# Antibody Fv variants against a Burkholderiaceae acyl carrier protein

Target, acyl carrier protein from Burkholderiaceae: MADREFIDAFAALLEVPAERITDSFVMAEEAVWDSLAFLSTIALIDTHYQRVVDPVAIQSVVTFGELKRLIHAVEV

Starting Fv, numbered sequentially along each chain: VH: EVQLVESGGGVVQPGGSLRLSCAASGFDFNIYDMSWIRQAPGKGLEWVSGIGVVLGKTYYRDSVKGRFTISRDNSRKTLYLQMNSLRAEDTAVYYCAREDLEIGTGRWLDYWGQGTTVTVSS VL: DIVMTQTPLSLPVTPGEPASISCRSNQDLLRPFGSNSLEWYLQKPGQSPRLLIYKASNRASGVPDRFSGSGAGTDFTLRISRVEAEDVGVYYCMQSKRTPFTFGQGTKVDIK

In silico complex, binder last:
Amino acid sequence: MADREFIDAFAALLEVPAERITDSFVMAEEAVWDSLAFLSTIALIDTHYQRVVDPVAIQSVVTFGELKRLIHAVEV
Amino acid sequence: EVQLVESGGGVVQPGGSLRLSCAASGFDFNIYDMSWIRQAPGKGLEWVSGIGVVLGKTYYRDSVKGRFTISRDNSRKTLYLQMNSLRAEDTAVYYCAREDLEIGTGRWLDYWGQGTTVTVSS
Amino acid sequence: DIVMTQTPLSLPVTPGEPASISCRSNQDLLRPFGSNSLEWYLQKPGQSPRLLIYKASNRASGVPDRFSGSGAGTDFTLRISRVEAEDVGVYYCMQSKRTPFTFGQGTKVDIK
């Protein structure tokens, strides 16, 4: 399942336990959520879902649940 | 060619203020994070502040938080450092630097300006 | 803050001989996908710092191949295989994993 593999890779990117990556997980509160993490997340989404999210839309994303909704709203 | 040119340094009394500028050219300023680094006379390098372009976040070393404000004007391709409540320990050469990155793997300060000198003395 | 410790702080060298500088961090600089967030800079007398090595082992553009970086995690080394007169100056390591970015104290390389 692509979400499971993405959650594992995303947790690794942020250096947090995978069980913390729930819909209520707040990326913006993590010190590691910077330009490198942001751009790396866009690349990770492309790898796991073959979708390119709009960087402008993702800039306002606060929680992982919001991120998932954005990913699944992108048309292929 | 990438160029970064700092200006705005000078001599100021303790408690005073200065605004540093860093004029950028030769690259797309709008897509690079930027930093200020300082070097006190006869001392090593000390990172002071950074500003991200993508998330708009600003970062400061603890000793300058609340006194210094980093900002950027993308239309003028200029980085700024507003320095308030200056202290003797802020005396240094101030460099601006461009932050390059490689997605997934890292970031580093690839180009530096020539520096501008700030002296805080009575 | 991540603390960076360089040794030695002063390194007199003879041209043509190798030189090595050690940099140690108090925290692991390894990123999740295998790269190390450690840079080396050279500040020649009267000049601004210049990037030599990024991600522990990659030479920046225009840096001679006599400079090499190695190490991982908390222990890193900059090596100059044959020191030349133009290599004099102060060498700094810097961690770029977490803000505030932090430098070592510097190693002054000078001709004997």

All structures and effects described here came from a structure prediction model, not from measurement, and may not reflect real binding.

## CDR-H3 and target L39

The first variant carried heavy-chain I103Q, replacing a CDR-H3 isoleucine that packed against target L39 and S40. The substitution made the Fv a poorer predicted binder than the starting design, which remained the current lead. Glutamine kept L39 but lost S40, and new contacts elsewhere did not compensate. A flexible, polar side chain probably suited this helical surface less well.

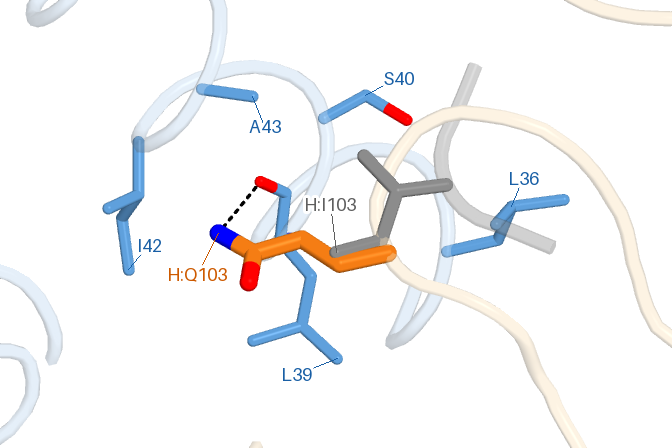
Heavy-chain I103Q near target L39, S40 and A43, with the old side chain gray, the new one orange and the target blue. The close-ups each come from a single predicted structure, whose polar contacts are dashed; only those that persist from model to model count as bonds in the text.

Heavy-chain L101I changed another CDR-H3 residue resting on target L39. Benchmarked against the current lead, this variant ranked about equally for predicted binding and was not kept. Isoleucine also reached target S35 and L36, but the wider contact brought no evident gain.

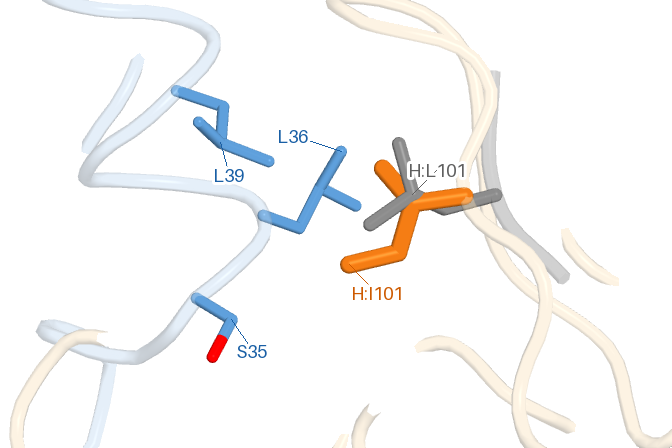
Heavy-chain L101I beside target S35, L36 and L39.

Heavy-chain G52V/I103Y was combined with light-chain L30W/P32F. Heavy-chain G52 grazed target S35 and I103 lay on L39 and S40, while light-chain P32 touched target A12, L13 and E15 and L30 had no steady contact. With these substitutions, engagement was expected to be severely impaired. No reliable pose emerged. Every replacement added bulk, so crowding was plausible, but no single culprit could be named.

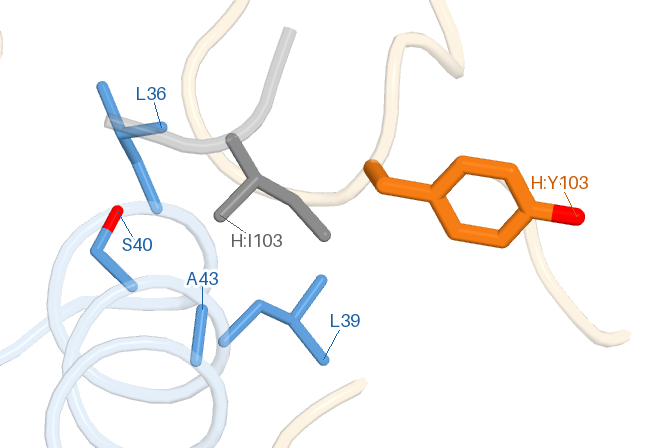
Heavy-chain I103Y overlaid on the current lead's pose, near target L36, L39, S40 and A43.

## CDR-H2 and target W33

Heavy-chain L55T shortened a CDR-H2 leucine that packed against target W33, D34 and F38. In terms of predicted binding, it left the Fv inferior to the current lead. Threonine retained D34 and F38 but lost W33, suggesting that leucine's nonpolar reach was needed to span both aromatic residues.

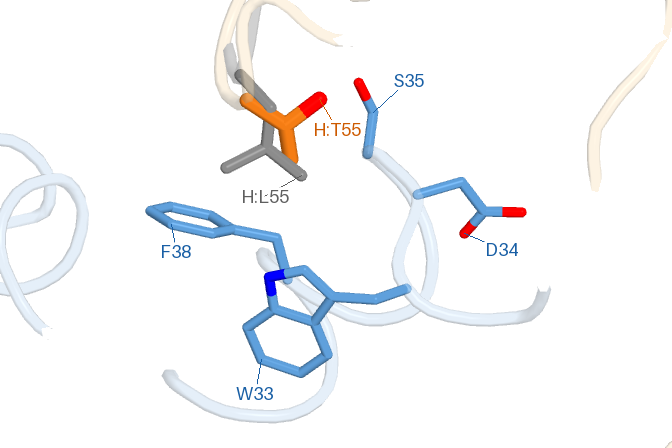
Heavy-chain L55T beside target W33, D34 and F38.

The next variant joined heavy-chain L55N/Y59L/I103A to light-chain R98N. Heavy-chain L55 and I103 supplied the packing already described, heavy-chain Y59 brushed target W33 and D34, and light-chain R98 formed a salt bridge with target E15. It ranked far below the current lead for predicted binding. The model could not place it confidently, perhaps because hydrophobic surface and a charge pair were removed together.

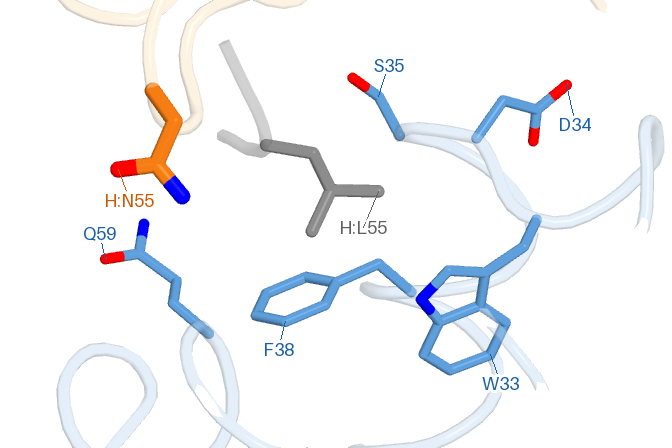
Heavy-chain L55N overlaid on the current lead's pose, near target W33, D34 and F38.

## Around target S40 and F38

Heavy-chain G104L added a side chain to a CDR-H3 residue whose backbone hydrogen-bonded to target S40. Engagement was expected to be enhanced, and the variant became the current lead. Leucine preserved the hydrogen bond while packing against target S40 and L44, probably covering nonpolar surface that glycine had left open.

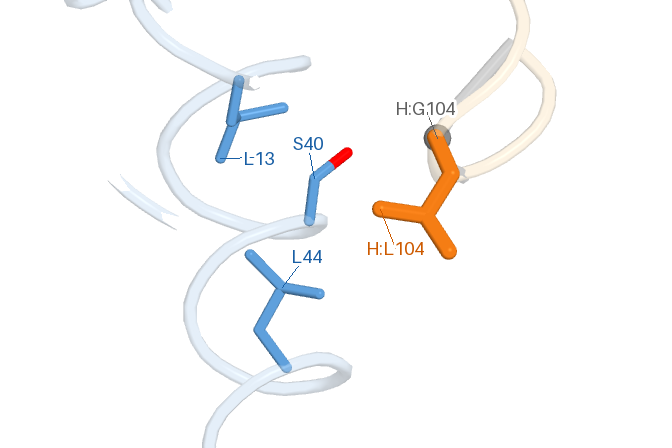
Heavy-chain G104L near target L13, S40 and L44.

Heavy-chain V54Y enlarged a CDR-H2 valine that touched target S35 and F38 and hydrogen-bonded to Q59 through its own backbone. This made the Fv a superior predicted binder, and it was carried forward alongside G104L. Tyrosine kept those interactions and added target L39, its ring apparently covering more of the hydrophobic helix face.

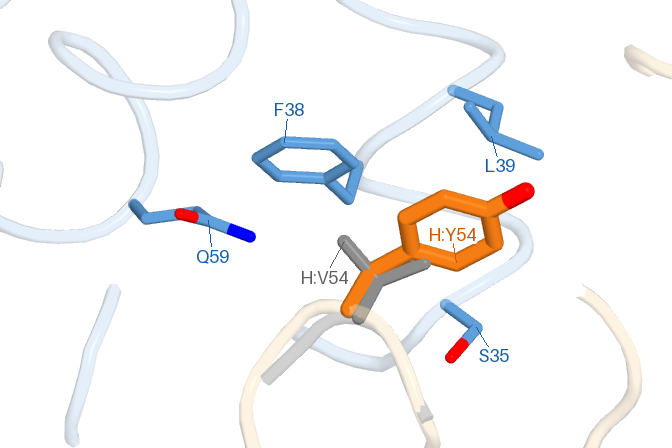
Heavy-chain V54Y among target S35, F38, L39 and Q59.

## CDR-L1, CDR-H3 and their neighbors

Heavy-chain T105E/R107Q was paired with light-chain F33Y/K97Y. Heavy-chain T105 had no steady contact, and light-chain F33 packed on target L13. Heavy-chain R107 and light-chain K97 formed salt bridges with target D34 and E15, respectively. Against the current lead, the variant ranked lower for predicted binding. Light-chain Y33 gained target L44 and a hydrogen bond to the A9 backbone, and light-chain Y97 hydrogen-bonded to E15. However, both salt bridges were gone, which may have outweighed these gains on an acidic target.

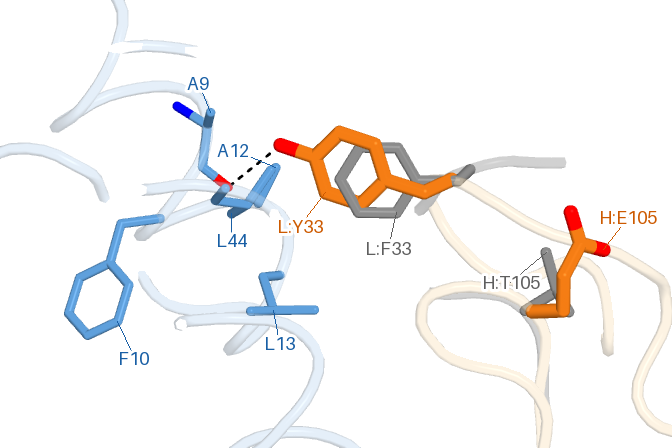
Light-chain F33Y and heavy-chain T105E, with target A9, A12, L13 and L44.

Heavy-chain L101M came with light-chain P32H/F33Q/K97R. In the current lead, heavy-chain L101 touched target L36 and L39, light-chain P32 and F33 together covered A12, L13 and E15, and light-chain K97 paired with E15. Engagement was predicted to be greatly impaired, and the variant was dropped. Methionine still packed and arginine kept the salt bridge, but histidine held only target A12 and glutamine made no steady contact. Uncovering target L13 was a likely cost, although CDR-H2 contacts also shifted.

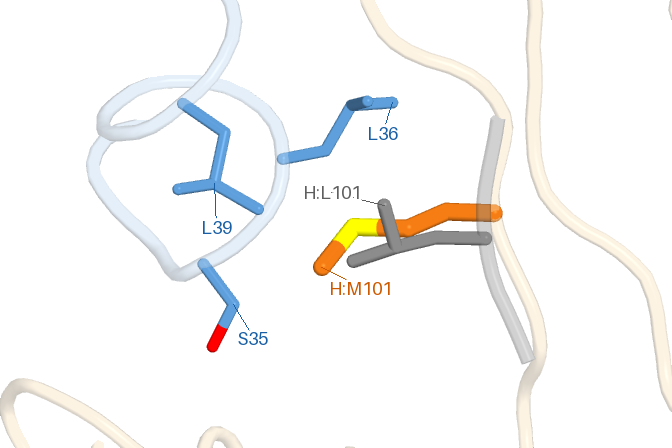
Heavy-chain L101M beside target S35, L36 and L39.

Heavy-chain G52S/V53Y/L104G/G106A changed L104, which packed on target S40 and L44, and residues that only skimmed target S35 (G52 and V53) or L36 (G106). The set made the Fv a far weaker predicted binder than the current lead. Glycine kept the backbone hydrogen bond but surrendered leucine's packing, and heavy-chain Y54 lost target S35. The enlarged residues gained nothing. Reversing G104L probably contributed, but its share was not isolated.

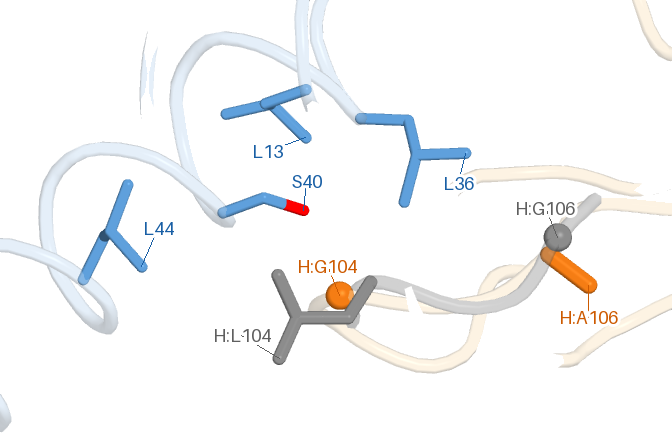
Heavy-chain L104G/G106A near target L13, L36, S40 and L44.

Heavy-chain L101I was then combined with light-chain P32F/F33Y/S35G. Heavy-chain L101 lay on target L36 and L39, light-chain P32 on A12, L13 and E15, and light-chain F33 on L13, while light-chain S35 had no steady contact. This variant ranked higher for predicted binding and became the current lead, with all its substitutions retained.

Light-chain F32 packed on target A12 and hydrogen-bonded to E15 through its backbone. Light-chain Y33 covered target A12 and L13 and bonded to the A9 backbone, presumably through its hydroxyl. Heavy-chain I101 added target S35, and light-chain R31 settled against L36. Because L101I alone had been neutral, CDR-L1 was the likelier source of the gain. Yet P32F and F33Y had each appeared in poorer variants, and neither could be credited individually.

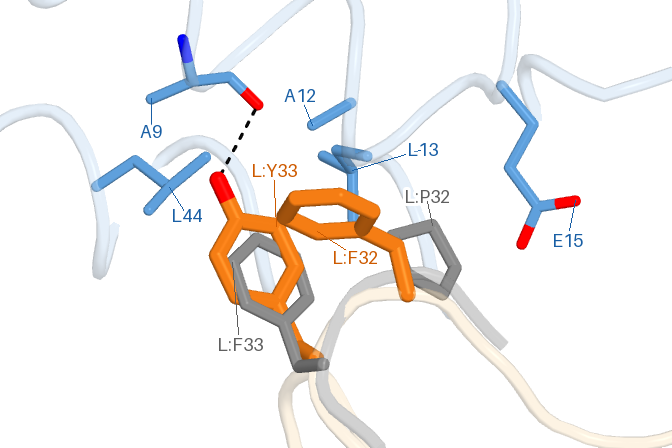
Light-chain P32F/F33Y with target A9, A12, L13 and E15.

Heavy-chain Y54F/E102S/L104E was joined to light-chain Y33L. Heavy-chain Y54 contacted target S35, F38, L39 and Q59, E102 grazed L36, and L104 held S40 and L44. Light-chain Y33 engaged target A9, A12 and L13. Engagement was expected to suffer severely, so the current lead stood. Phenylalanine reproduced the tyrosine's contacts, but glutamate made no steady ones, and light-chain L33 touched only target L44. Placing a charge beside nonpolar surface and losing CDR-L1 hydrogen bonds were both plausible causes.

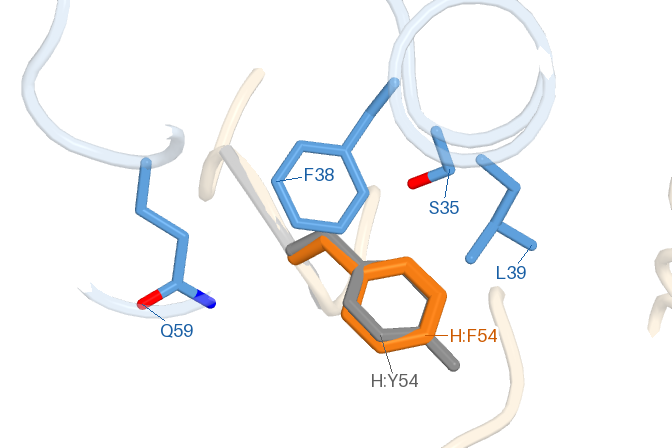
Heavy-chain Y54F among target S35, F38, L39 and Q59.

Heavy-chain G52A/I103V/G106D accompanied light-chain Y33W. The glycines lay at the edge of target S35 and L36, heavy-chain I103 packed on L39 and S40, and light-chain Y33 engaged A9, A12 and L13. The result was a much poorer predicted binder than the current lead. Valine kept its partners, but tryptophan lay on target L13 and L44 without the A9 hydrogen bond. Heavy-chain K57 also lost bonds to the backbone of target A28 and E30, and Y54 lost S35. Extra bulk or the new negative charge may have disturbed the fit.

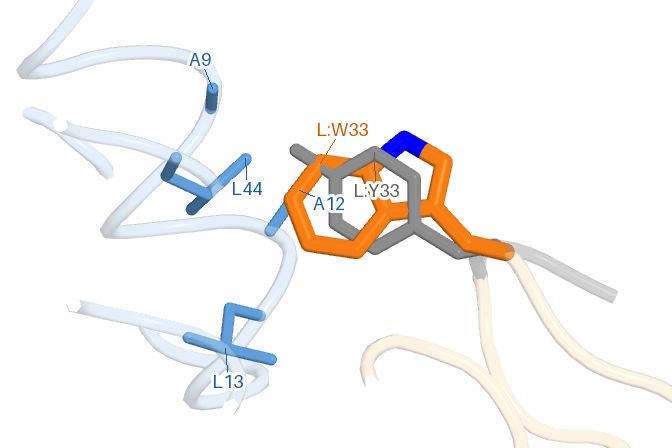
Light-chain Y33W near target A9, A12, L13 and L44.

## Around target Q59 and E15

Heavy-chain L55F replaced the leucine that now touched target W33, D34, F38 and Q59. Benchmarked against the current lead, it ranked lower for predicted binding. Phenylalanine lost target D34, and neighboring heavy-chain Y54 traded its backbone hydrogen bond to Q59 for packing. With threonine also poorer, this site appeared to select for shape as well as hydrophobicity.

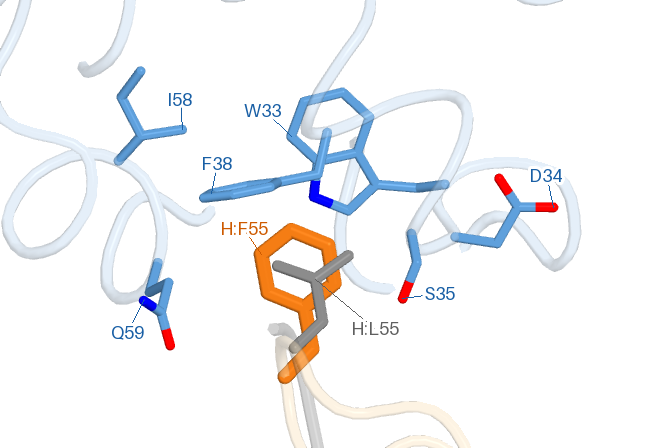
Heavy-chain L55F among target W33, D34, F38 and Q59.

Light-chain F32Y added a hydroxyl to the residue that packed on target A12 and bonded to E15 through its backbone. Engagement was expected to be preserved, and the current lead kept phenylalanine. The contacts were unchanged, suggesting that the hydroxyl found no useful partner.

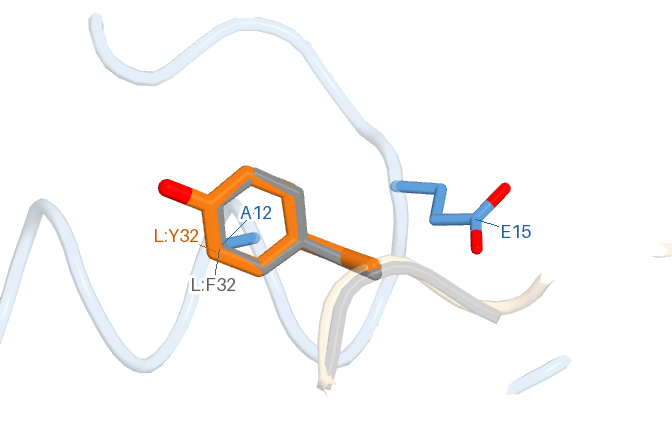
Light-chain F32Y beside target A12 and E15.

Heavy-chain I31D/I101F/L104G was combined with light-chain R31K. Heavy-chain I31 had no steady contact, I101 touched target S35, L36 and L39, and L104 covered S40 and L44. Light-chain R31 rested on target L36. Predicted binding fell far below that of the current lead. Phenylalanine kept isoleucine's partners, but glycine again gave up packing and lysine only brushed target E15 and L36. Light-chain F32 and Y33 also lost their hydrogen bonds, so the damage was probably spread across both chains.

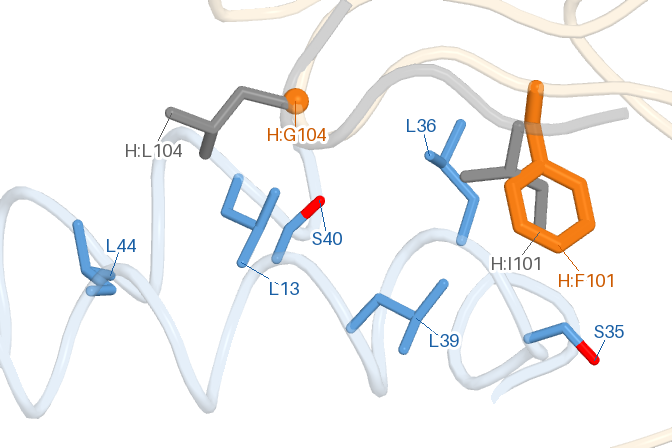
Heavy-chain I101F/L104G with target S35, L36, L39, S40 and L44.

Light-chain R98Y replaced a CDR-L3 arginine that formed a salt bridge with target E15 and packed on V32. The variant ranked about level with the current lead for predicted binding and was not adopted. Tyrosine made only glancing contact with E15. The contacts did not explain this tolerance, although light-chain K97 may have sufficed as the glutamate's partner.

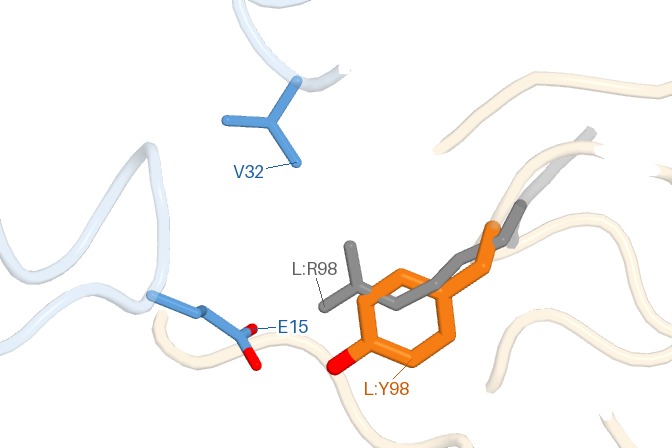
Light-chain R98Y beside target E15 and V32.

## The assembled interface

The best design overall carried heavy-chain V54Y/L101I/G104L and light-chain P32F/F33Y/S35G. It had a confidently modelled interface and far better predicted binding than the starting Fv.

Final sequence: VH: EVQLVESGGGVVQPGGSLRLSCAASGFDFNIYDMSWIRQAPGKGLEWVSGIGVYLGKTYYRDSVKGRFTISRDNSRKTLYLQMNSLRAEDTAVYYCAREDIEILTGRWLDYWGQGTTVTVSS VL: DIVMTQTPLSLPVTPGEPASISCRSNQDLLRFYGGNSLEWYLQKPGQSPRLLIYKASNRASGVPDRFSGSGAGTDFTLRISRVEAEDVGVYYCMQSKRTPFTFGQGTKVDIK

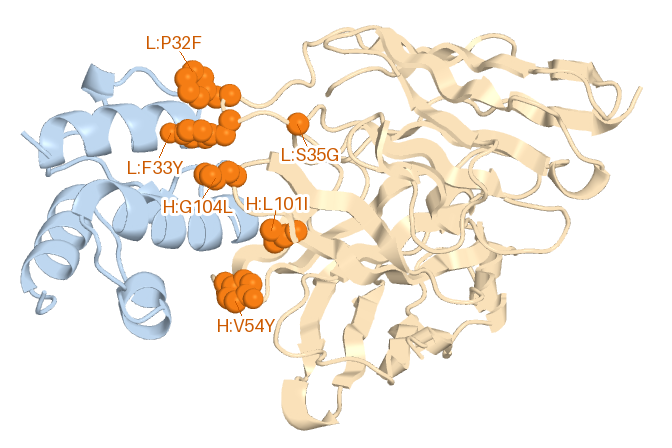
The final complex, with the target pale blue, the Fv pale orange and side chains that differ from the start as orange spheres.

## What the target wanted from a binder

The predictions favored nonpolar coverage of the target helix bearing L36, F38, L39, S40 and L44. The clearest evidence was for tyrosine at heavy-chain 54 and leucine at 104, each adding packing while keeping a backbone hydrogen bond. Heavy-chain 55 preferred leucine, 103 preferred isoleucine to glutamine, and 101 accepted leucine or isoleucine. At target A9, A12 and L13, the favored combination placed phenylalanine or tyrosine at light-chain 32 and tyrosine at 33.

Polar contacts completed the predicted interface: heavy-chain D33 with target S35, heavy-chain K57 with the target backbone around A28 to W33, heavy-chain R107 with target D34, and light-chain K97 and R98 with target E15. Of these, only R98 was replaced alone, and it appeared dispensable.

The predictions argued against threonine or phenylalanine at heavy-chain 55 and against shrinking heavy-chain 104. With less certainty, since the changes came in groups, they disfavored polar or charged residues on the hydrophobic patches, removing several salt bridges together, and enlarging heavy-chain G52 or G106.